Side-chain requirements for a nanobody against an Erwinia DUF4054 domain-containing protein

A surface that mixes nonpolar side chains with carboxylates poses a chemical dilemma: excluding water favours association at the former but carries a cost at the latter. The site considered here, on a DUF4054 domain-containing protein from Erwinia, presented such a mixture, largely on loops. The binder was a nanobody (VHH), with three complementarity-determining regions (CDRs) supported by a framework.

The target sequence, possibly a single domain of the protein, was: MSNLLNINAEEIITLFRKHFPDLPENMESSVSAILVTEPPQEVNAEVTLSGQGEGHLVHCQIIEGYSNICTGKAAPPIFPLQLASTGTLSSADYALLFRETAHFYLAASLALTGILFYNAEKQQLLGIYTGSAIASDDSVSFVLAGGWHSKTLD

The starting nanobody was: QVQLVESGGGLVQAGGSLRLSCAASGRTSGINKTGWFRQAPGKERDIVAAIDLGNGRTYYADSVKGRFTISRDNAKNTVYLQMNSLKPEDTAVYYCNAYYYDRGDSAWEYSWGQGTQVTVSS

This is the structural model for those sequences.
């Protein structure tokens, strides 16, 4: 089995340490543990930023296998940002991810878009999104509070 | 924490000019980006102009390009919006917003000012 996710692990780690320099030292090992699991535990997902004015929302929507969507409120971006990313959501335990997510960190750049999903205490990394880059040389980051819910059909 | 205070609003005739100021105080060394937004009655708050304080990059909404100029004075921790050739549709409350790193929270945060009214009469 190839280590294609290990390449993404290094990029995610670099991106998140740059945007969130004060993240705990175990962030790197936790990211590696999830992304280089054999066999890989991943599902297809999409990430979007929606809304106008003060009502911006980040959505991470699973495309297949689950009906779950994670939503968090984002501050309005100062520079206009079009965030529409496709990629994968990796987790060692999807039931735990859906039940326990309370905070998540988003970082995006020309290289990729990433999300780290944490429990309420910010002690356990529950899942990682990795996906396509933004079409801007201006990196962005958000710290978000939110969780997973059943997909809204409308 | 970063506090922002806008000033320079007022009443002006169409074709006139105003300069808005956004003075930052508190832990200003962490400010990365500052922008101007405006909110007309019954509308959402929309971006007008922005400046990246690290590299000087600017952005302007299409409706203000060529008429408005954003600039900074780092010594005064102040960002300006020079508004020329004003039109009645520029009438709004103008808000300053800053994106900054808060070392206490280990997080990037936003701060808003309270706004300054700009009224352009025809």
């Amino acid at each position: 089995m190839s280590n294609l996710l290990n390449i993404n692990a290094e990029e995610i780690i670099t991106l998140f340490r740059k945007h969130f320099p004060d993240l705990p030292e175990n962030m790197e090992s936790s990211v590696s543990a999830i992304l280089v699991t054999e066999p890989p535990q991943e599902v297809n997902a999409e990430v979007t930023l929606s809304g106008q004015g003060e009502g911006h929302l980040v959505h991470c929507q699973i495309i297949e296998g689950y009906s779950n969507i994670c939503t968090g409120k984002a501050a309005p971006p100062i520079f206009p940002l079009q965030l529409a990313s496709t990629g994968t959501l990796s987790s060692a335990d999807y039931a735990l991810l859906f039940r326990e997510t309370a905070h998540f960190y988003l970082a995006a750049s020309l290289a990729l878009t990433g999300i780290l999903f944490y429990n309420a205490e910010k002690q356990q990394l529950l899942g990682i999104y990795t996906g396509s880059a933004i079409a801007s040389d201006d990196s962005v980051s958000f710290v978000l509070a939110g969780g997973w819910h059943s997909k809204t059909l409308d | 924490q970063v506090q922002l205070v806008e000033s320079g609003g007022g009443l002006v005739q169409a074709g006139g000019s105003l300069r808005l100021s956004c003075a930052a105080s508190g832990r200003t060394s962490g400010i990365n980006k500052t922008g101007w937004f405006r909110q007309a009655p019954g509308k959402e708050r929309d971006i007008v102009a922005a400046i990246d304080l690290g590299n000087g990059r600017t952005y302007y909404a299409d409706s203000v390009k060529g008429r408005f100029t954003i600039s900074r004075d780092n010594a005064k921790n102040t960002v300006y919006l020079q508004m020329n050739s004003l039109k009645p549709e520029d009438t709004a409350v103008y808000y300053c917003n800053a994106y900054y790193y808060d070392r206490g929270d280990s997080a990037w945060e936003y701060s808003w000012g309270q706004g300054t009214q700009v009224t352009v009469s025809s």

All structures and effects on binding described here were computed by a predictive model, not measured in a laboratory. At each step, a script introduced mutations into the best design so far, termed the reference. Numbering is sequential along each chain and follows no antibody scheme. Target residues are always marked as such, and all others belong to the binder.

Step 1. A50P/R103K/A107G, spanning CDR2 and CDR3, was predicted to be advantageous and became the reference. The starting design had no reliable placement on the target, whereas this variant set P50 against target I78 and F79. K103 only grazed target D22, as G107 did target V143. Proline offers a compact nonpolar ring and restricts the backbone, either of which could suit this hydrophobic pair, but this step alone could not apportion credit among the mutations.

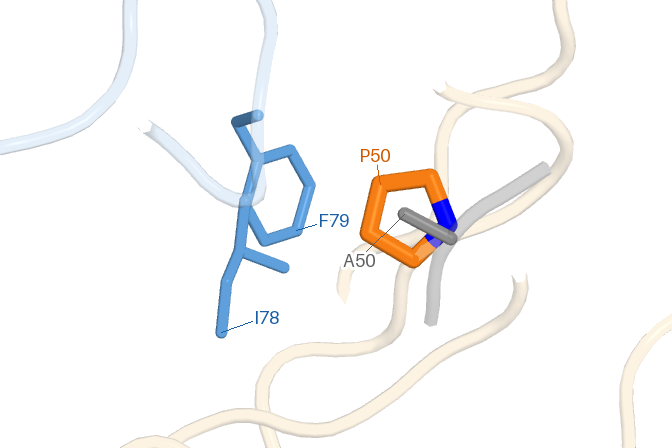
A50P beside target I78 and F79, with the old side chain in gray, the new one in orange and target residues in blue. Only one of the repeated predictions is pictured each time, with dashes for its possible hydrogen bonds; the description keeps to bonds found in a majority of the models.

Step 2. G107N/Y110S, both in CDR3, produced a large predicted loss. In the reference, Y110 had rested on target A75 and P76 and G107 had lightly touched target V143; the variant could not be placed with confidence. Serine lacks the ring that covered those small nonpolar residues, and asparagine may fit poorly where glycine sat. Either could have been responsible.

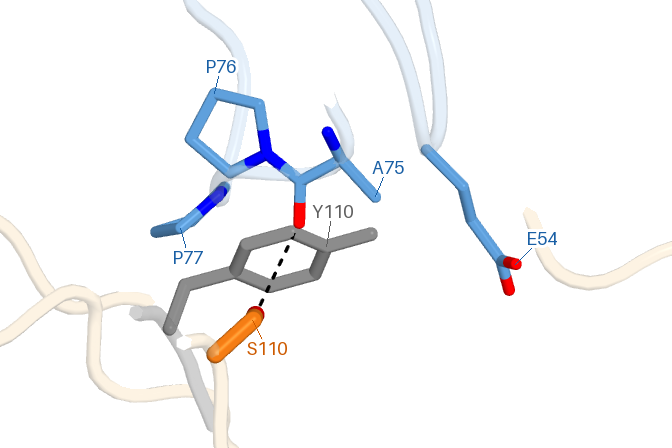
Y110S with target E54, A75, P76 and P77.

Step 3. With K33D/P50A/K103P, one mutation in each CDR, predicted binding was much weaker. No dependable binding mode remained. K33 had lain against target F79 and formed a salt bridge with target D138, so aspartate plausibly turned attraction into repulsion. However, the variant also removed the proline ring from target I78 and F79 and constrained CDR3 near target D22, leaving the cause unresolved.

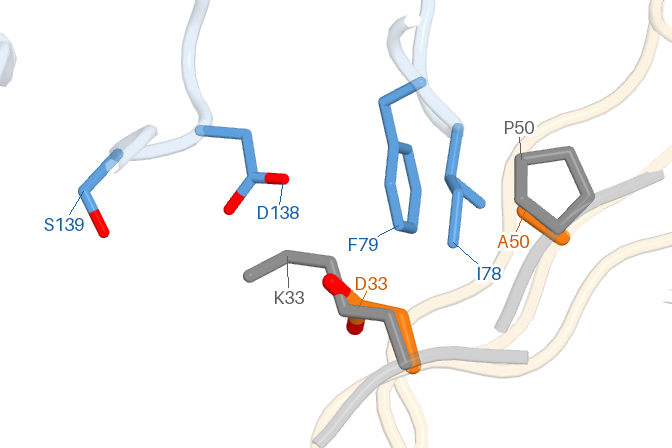
K33D and P50A, superimposed on the earlier design's pose, with target I78, F79, D138 and S139.

Step 4. W108S in CDR3 was predicted to be severely damaging. The tryptophan had packed against target F20 and S141 and formed hydrogen bonds to target S141 and the backbone of target H19. An indole combines a broad nonpolar face with a hydrogen-bond donor. Serine can match neither its area nor its reach, which probably explains why this mutation alone left the complex undefined.

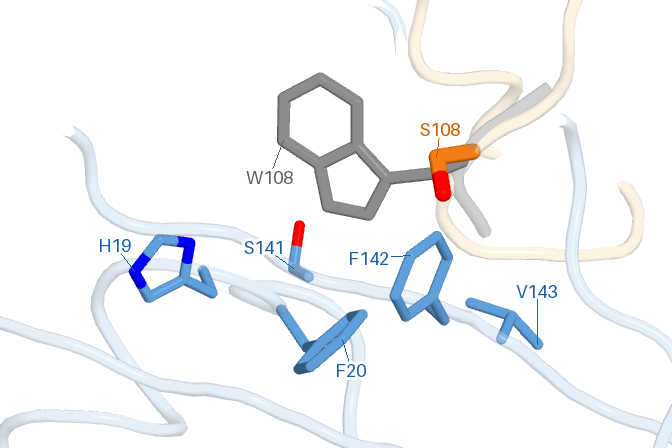
W108S among target H19, F20, S141, F142 and V143.

Step 5. The CDR2 mutation I51N underperformed the reference in silico by a wide margin. I51 had made only marginal contact with target F79, so its contacts did not explain the loss of a reliable pose. This residue commonly points into the core of a nanobody, and a polar replacement may have disturbed the support for CDR2.

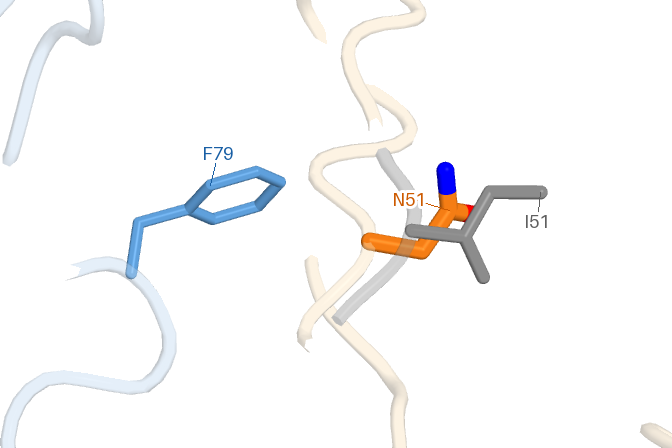
I51N, overlaid on the earlier design's pose, near target F79.

Step 6. A large predicted loss followed P50N. The proline had fitted against target I78 and F79, and with asparagine no convincing arrangement of the two proteins emerged. An amide is costly to remove from water when its neighbours are hydrocarbon side chains. Loss of the proline's shape or rigidity could also have contributed.

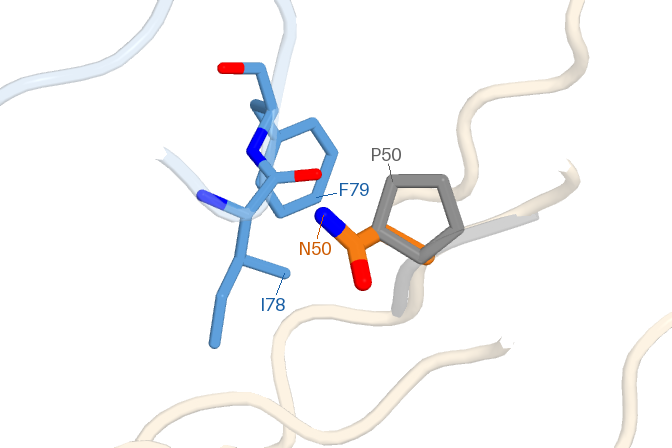
P50N, laid onto the earlier design's pose, with target I78 and F79.

Step 7. N32Y/P50A was predicted to be strongly damaging. N32, in CDR1, had made no persistent contact with the target, whereas P50 had engaged target I78 and F79. The variant had no trustworthy pose. Removal of the proline was the more direct explanation, although the bulky tyrosine might have imposed its own penalty.

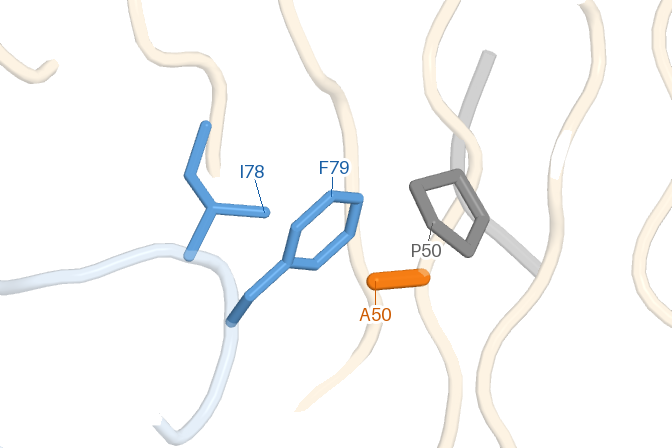
P50A next to target I78 and F79.

Step 8. For the reversion P50A alone, predicted binding was weaker. The packing against target I78 and F79 gave way to an uncertain placement even though K103 and G107 remained, which isolated a contribution from the proline introduced in step 1. Since both nonpolar alanine and polar asparagine fell short, the ring's shape or backbone constraint appeared to matter beyond simple hydrophobicity.

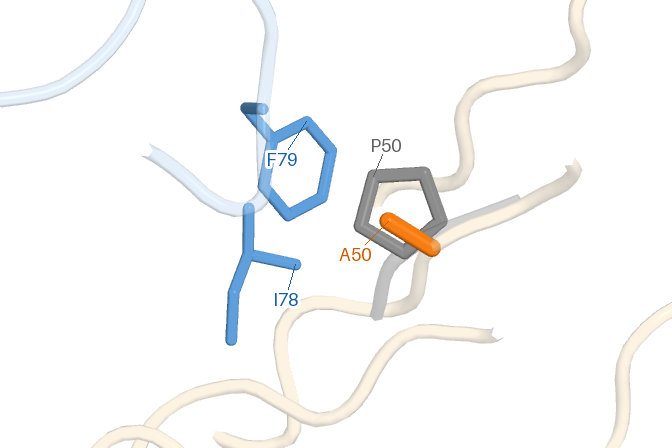
The P50A reversion with target I78 and F79.

Step 9. Y59W in CDR2 outperformed the reference in silico and was carried forward. Both aromatic residues lay against target F79 and P80, so the partners were unchanged. The larger indole probably covered the phenylalanine and proline rings more completely, improving an existing contact.

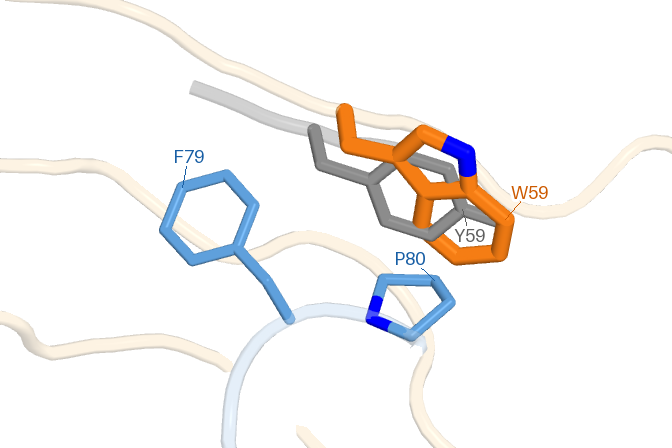
Y59W alongside target F79 and P80.

Step 10. D52N, also in CDR2, gave a predicted gain and entered the reference. The aspartate had packed against target F79 while holding its negative charge close to target D138. Asparagine preserved the packing and formed a hydrogen bond with that carboxylate. Because the two side chains are nearly equal in size, the likely benefit was the replacement of a repelling charge with a hydrogen-bond donor.

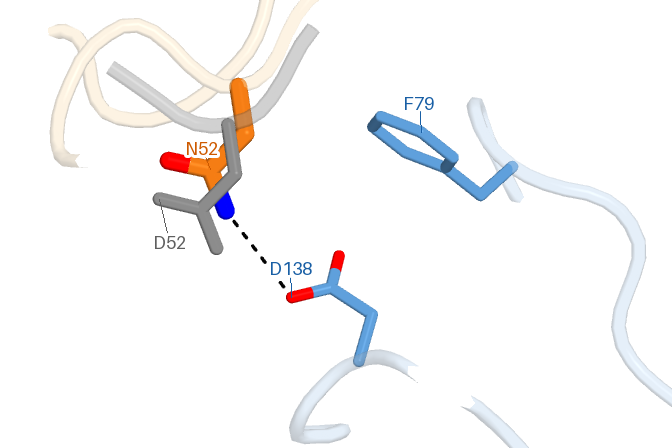
D52N with target F79 and D138.

Step 11. The CDR3 pair Y99R/S106A made predicted binding much weaker. Y99 had covered target A75 and I78 and hydrogen-bonded to the backbone of target S141, while S106 had merely brushed target V143. The variant could not be positioned reliably. Exchanging an aromatic ring for a charge beside nonpolar residues seemed the likelier cause, although the mutations were not separated.

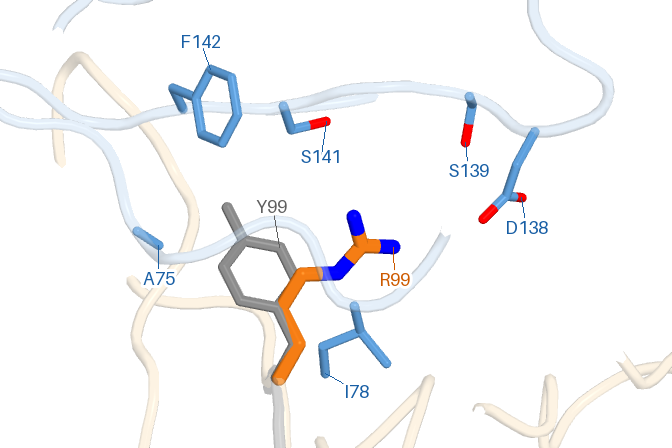
Y99R, superimposed on the earlier design's pose, with target A75, I78, D138, S139, S141 and F142.

Step 12. G54D/Y99R underperformed in silico. Position 54, in CDR2, had no stable target contact before or after. R99 kept the hydrogen bond to the backbone of target S141 and added one to its side chain, but lost the packing against target A75 and I78. Elsewhere, Y110 gained contact with target I78 and left target P76, W108 no longer packed against target S141, and W112 lost its hydrogen bond to target E54. Together with step 11, this suggested that arginine could not replace the tyrosine's nonpolar surface, even with additional hydrogen bonding.

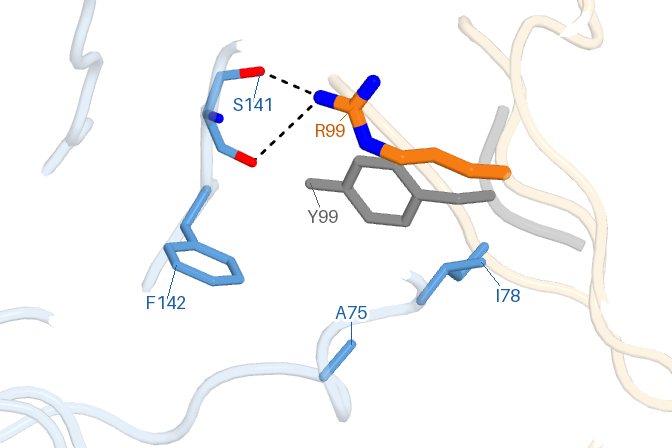
Y99R with target A75, I78, S141 and F142.

Step 13. The double reversion P50A/W59Y brought a large predicted loss. P50 had contacted target I78 and F79, and W59 target F79 and P80; with smaller residues at both positions, the binding mode became uncertain. This agreed with steps 8 and 9 and indicated that N52 could not compensate for reduced coverage of this loop.

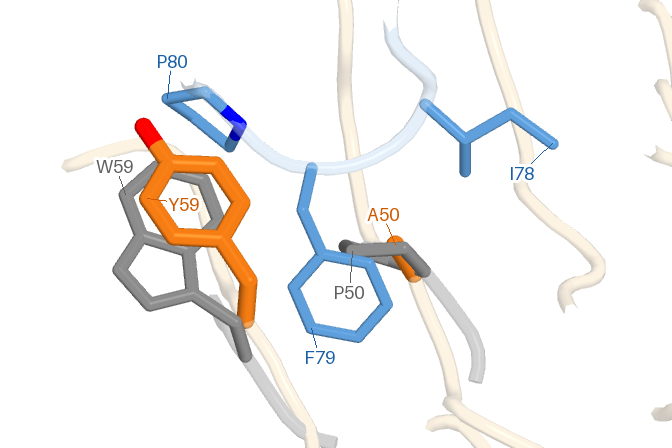
P50A and W59Y around target I78, F79 and P80.

Step 14. R57K/Y101T, in CDR2 and CDR3 respectively, was predicted to be highly damaging. R57 had formed a salt bridge with target D137. Y101 had lain over target P21 and D22, hydrogen-bonding to both the backbone and side chain of the latter. No reliable complex was obtained. Lysine retains the charge with a different geometry, whereas threonine retains a hydroxyl but loses the ring and its reach. The latter was the greater chemical change, but neither was tested alone.

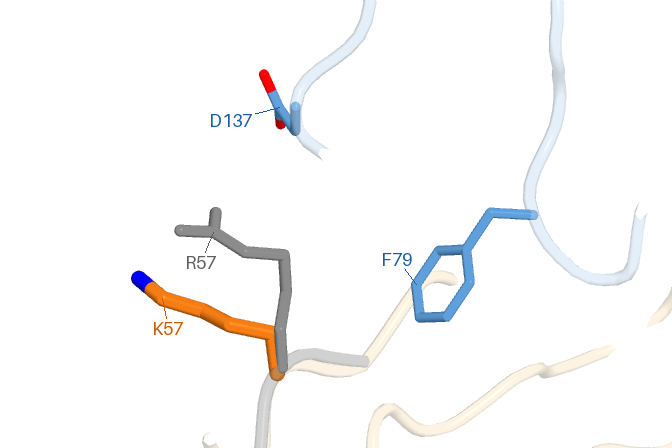
R57K, overlaid on the earlier design's pose, with target F79 and D137.

Step 15. With N32D/S106A, predicted binding was stronger, and both mutations were retained. Whereas S106 had skimmed target V143, A106 packed against target D22. Position 32 still had no consistent partner, although neighbouring K33 regained packing against target D138. Small adjustments of either loop could have produced the gain. The result also made S106A a less likely cause of the loss in step 11.

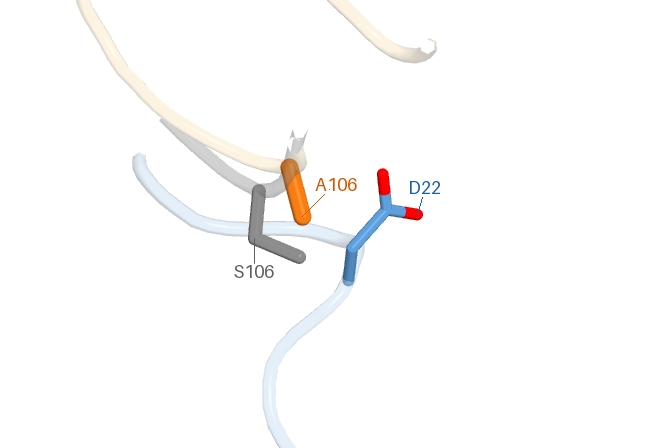
S106A beside target D22.

Step 16. T34I/T58I, in CDR1 and CDR2, was predicted to be advantageous and became the reference. Before and after, position 34 made only glancing contact with target I78, and position 58 with target F79, so the contacts did not account for the gain. Isoleucine keeps threonine's β-branching while removing its hydroxyl, and may have improved packing within the nanobody.

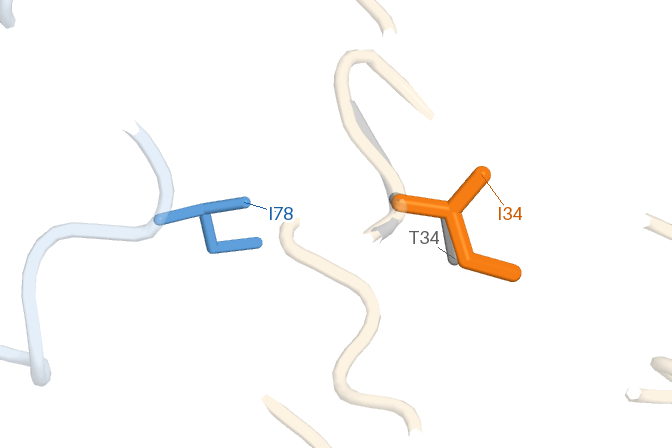
T34I near target I78.

Step 17. G35K in CDR1 greatly underperformed the reference in silico. The glycine had been just within reach of target I78, and the lysine variant had no well-defined pose. A long, charged side chain probably crowded the space needed by the target's nonpolar loop or by adjacent binder residues.

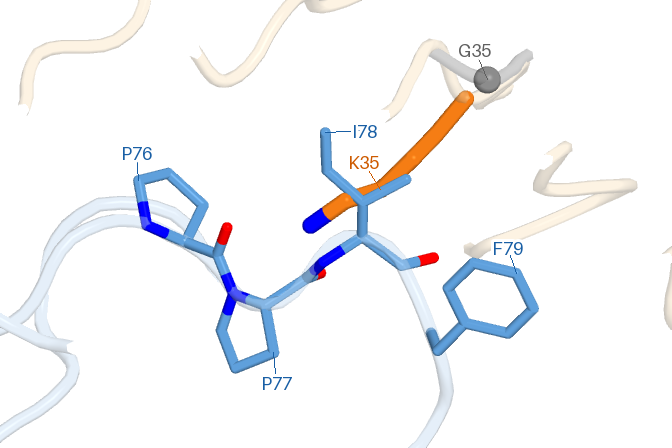
G35K, laid onto the earlier design's pose, with target P76, P77, I78 and F79.

The best design overall was that of step 16, which far outperformed the starting nanobody in silico and had a confidently predicted interface. It carried N32D/T34I/A50P/D52N/T58I/Y59W/R103K/S106A/A107G.

Its sequence was: QVQLVESGGGLVQAGGSLRLSCAASGRTSGIDKIGWFRQAPGKERDIVAPINLGNGRIWYADSVKGRFTISRDNAKNTVYLQMNSLKPEDTAVYYCNAYYYDKGDAGWEYSWGQGTQVTVSS

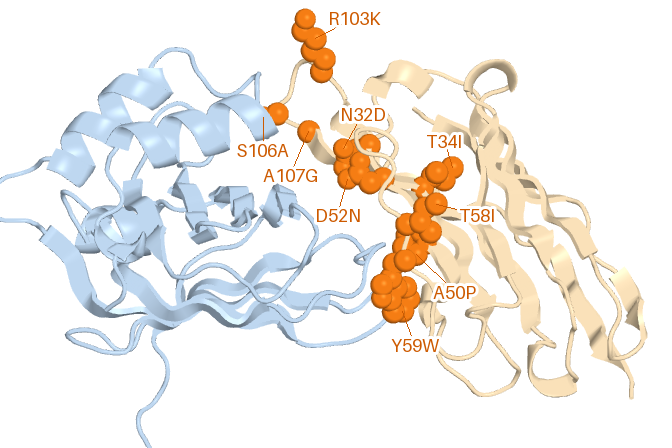
The whole final complex, with the target in pale blue, the binder in pale orange and side chains that differ from the start as orange spheres.

Taken together, the predictions favoured close, largely nonpolar coverage of target I78, F79 and P80. Proline at position 50 and tryptophan at 59 were each supported by single mutations, and framework residues F37 and I47 joined N97 in completing this surface. Aromatic CDR3 residues extended the interface by combining packing with hydrogen bonds: Y99 at target A75, I78 and S141; Y101 at target F20, P21 and D22; W108 at target H19, F20, S141 and V143; and Y110, with framework W112, around target E54 and P76. Among these, only W108 was mutated in isolation.

Near target D137 and D138, the predictions favoured cationic residues or neutral hydrogen-bond donors, namely K33, N52 and R57, although R57 showed packing rather than a salt bridge in the final model. They disfavoured a carboxylate beside target D138, small or charged replacements for the CDR3 aromatics, and loss of the proline at position 50. They also favoured keeping I51 nonpolar and G35 small, despite the slight contact that either made with the target.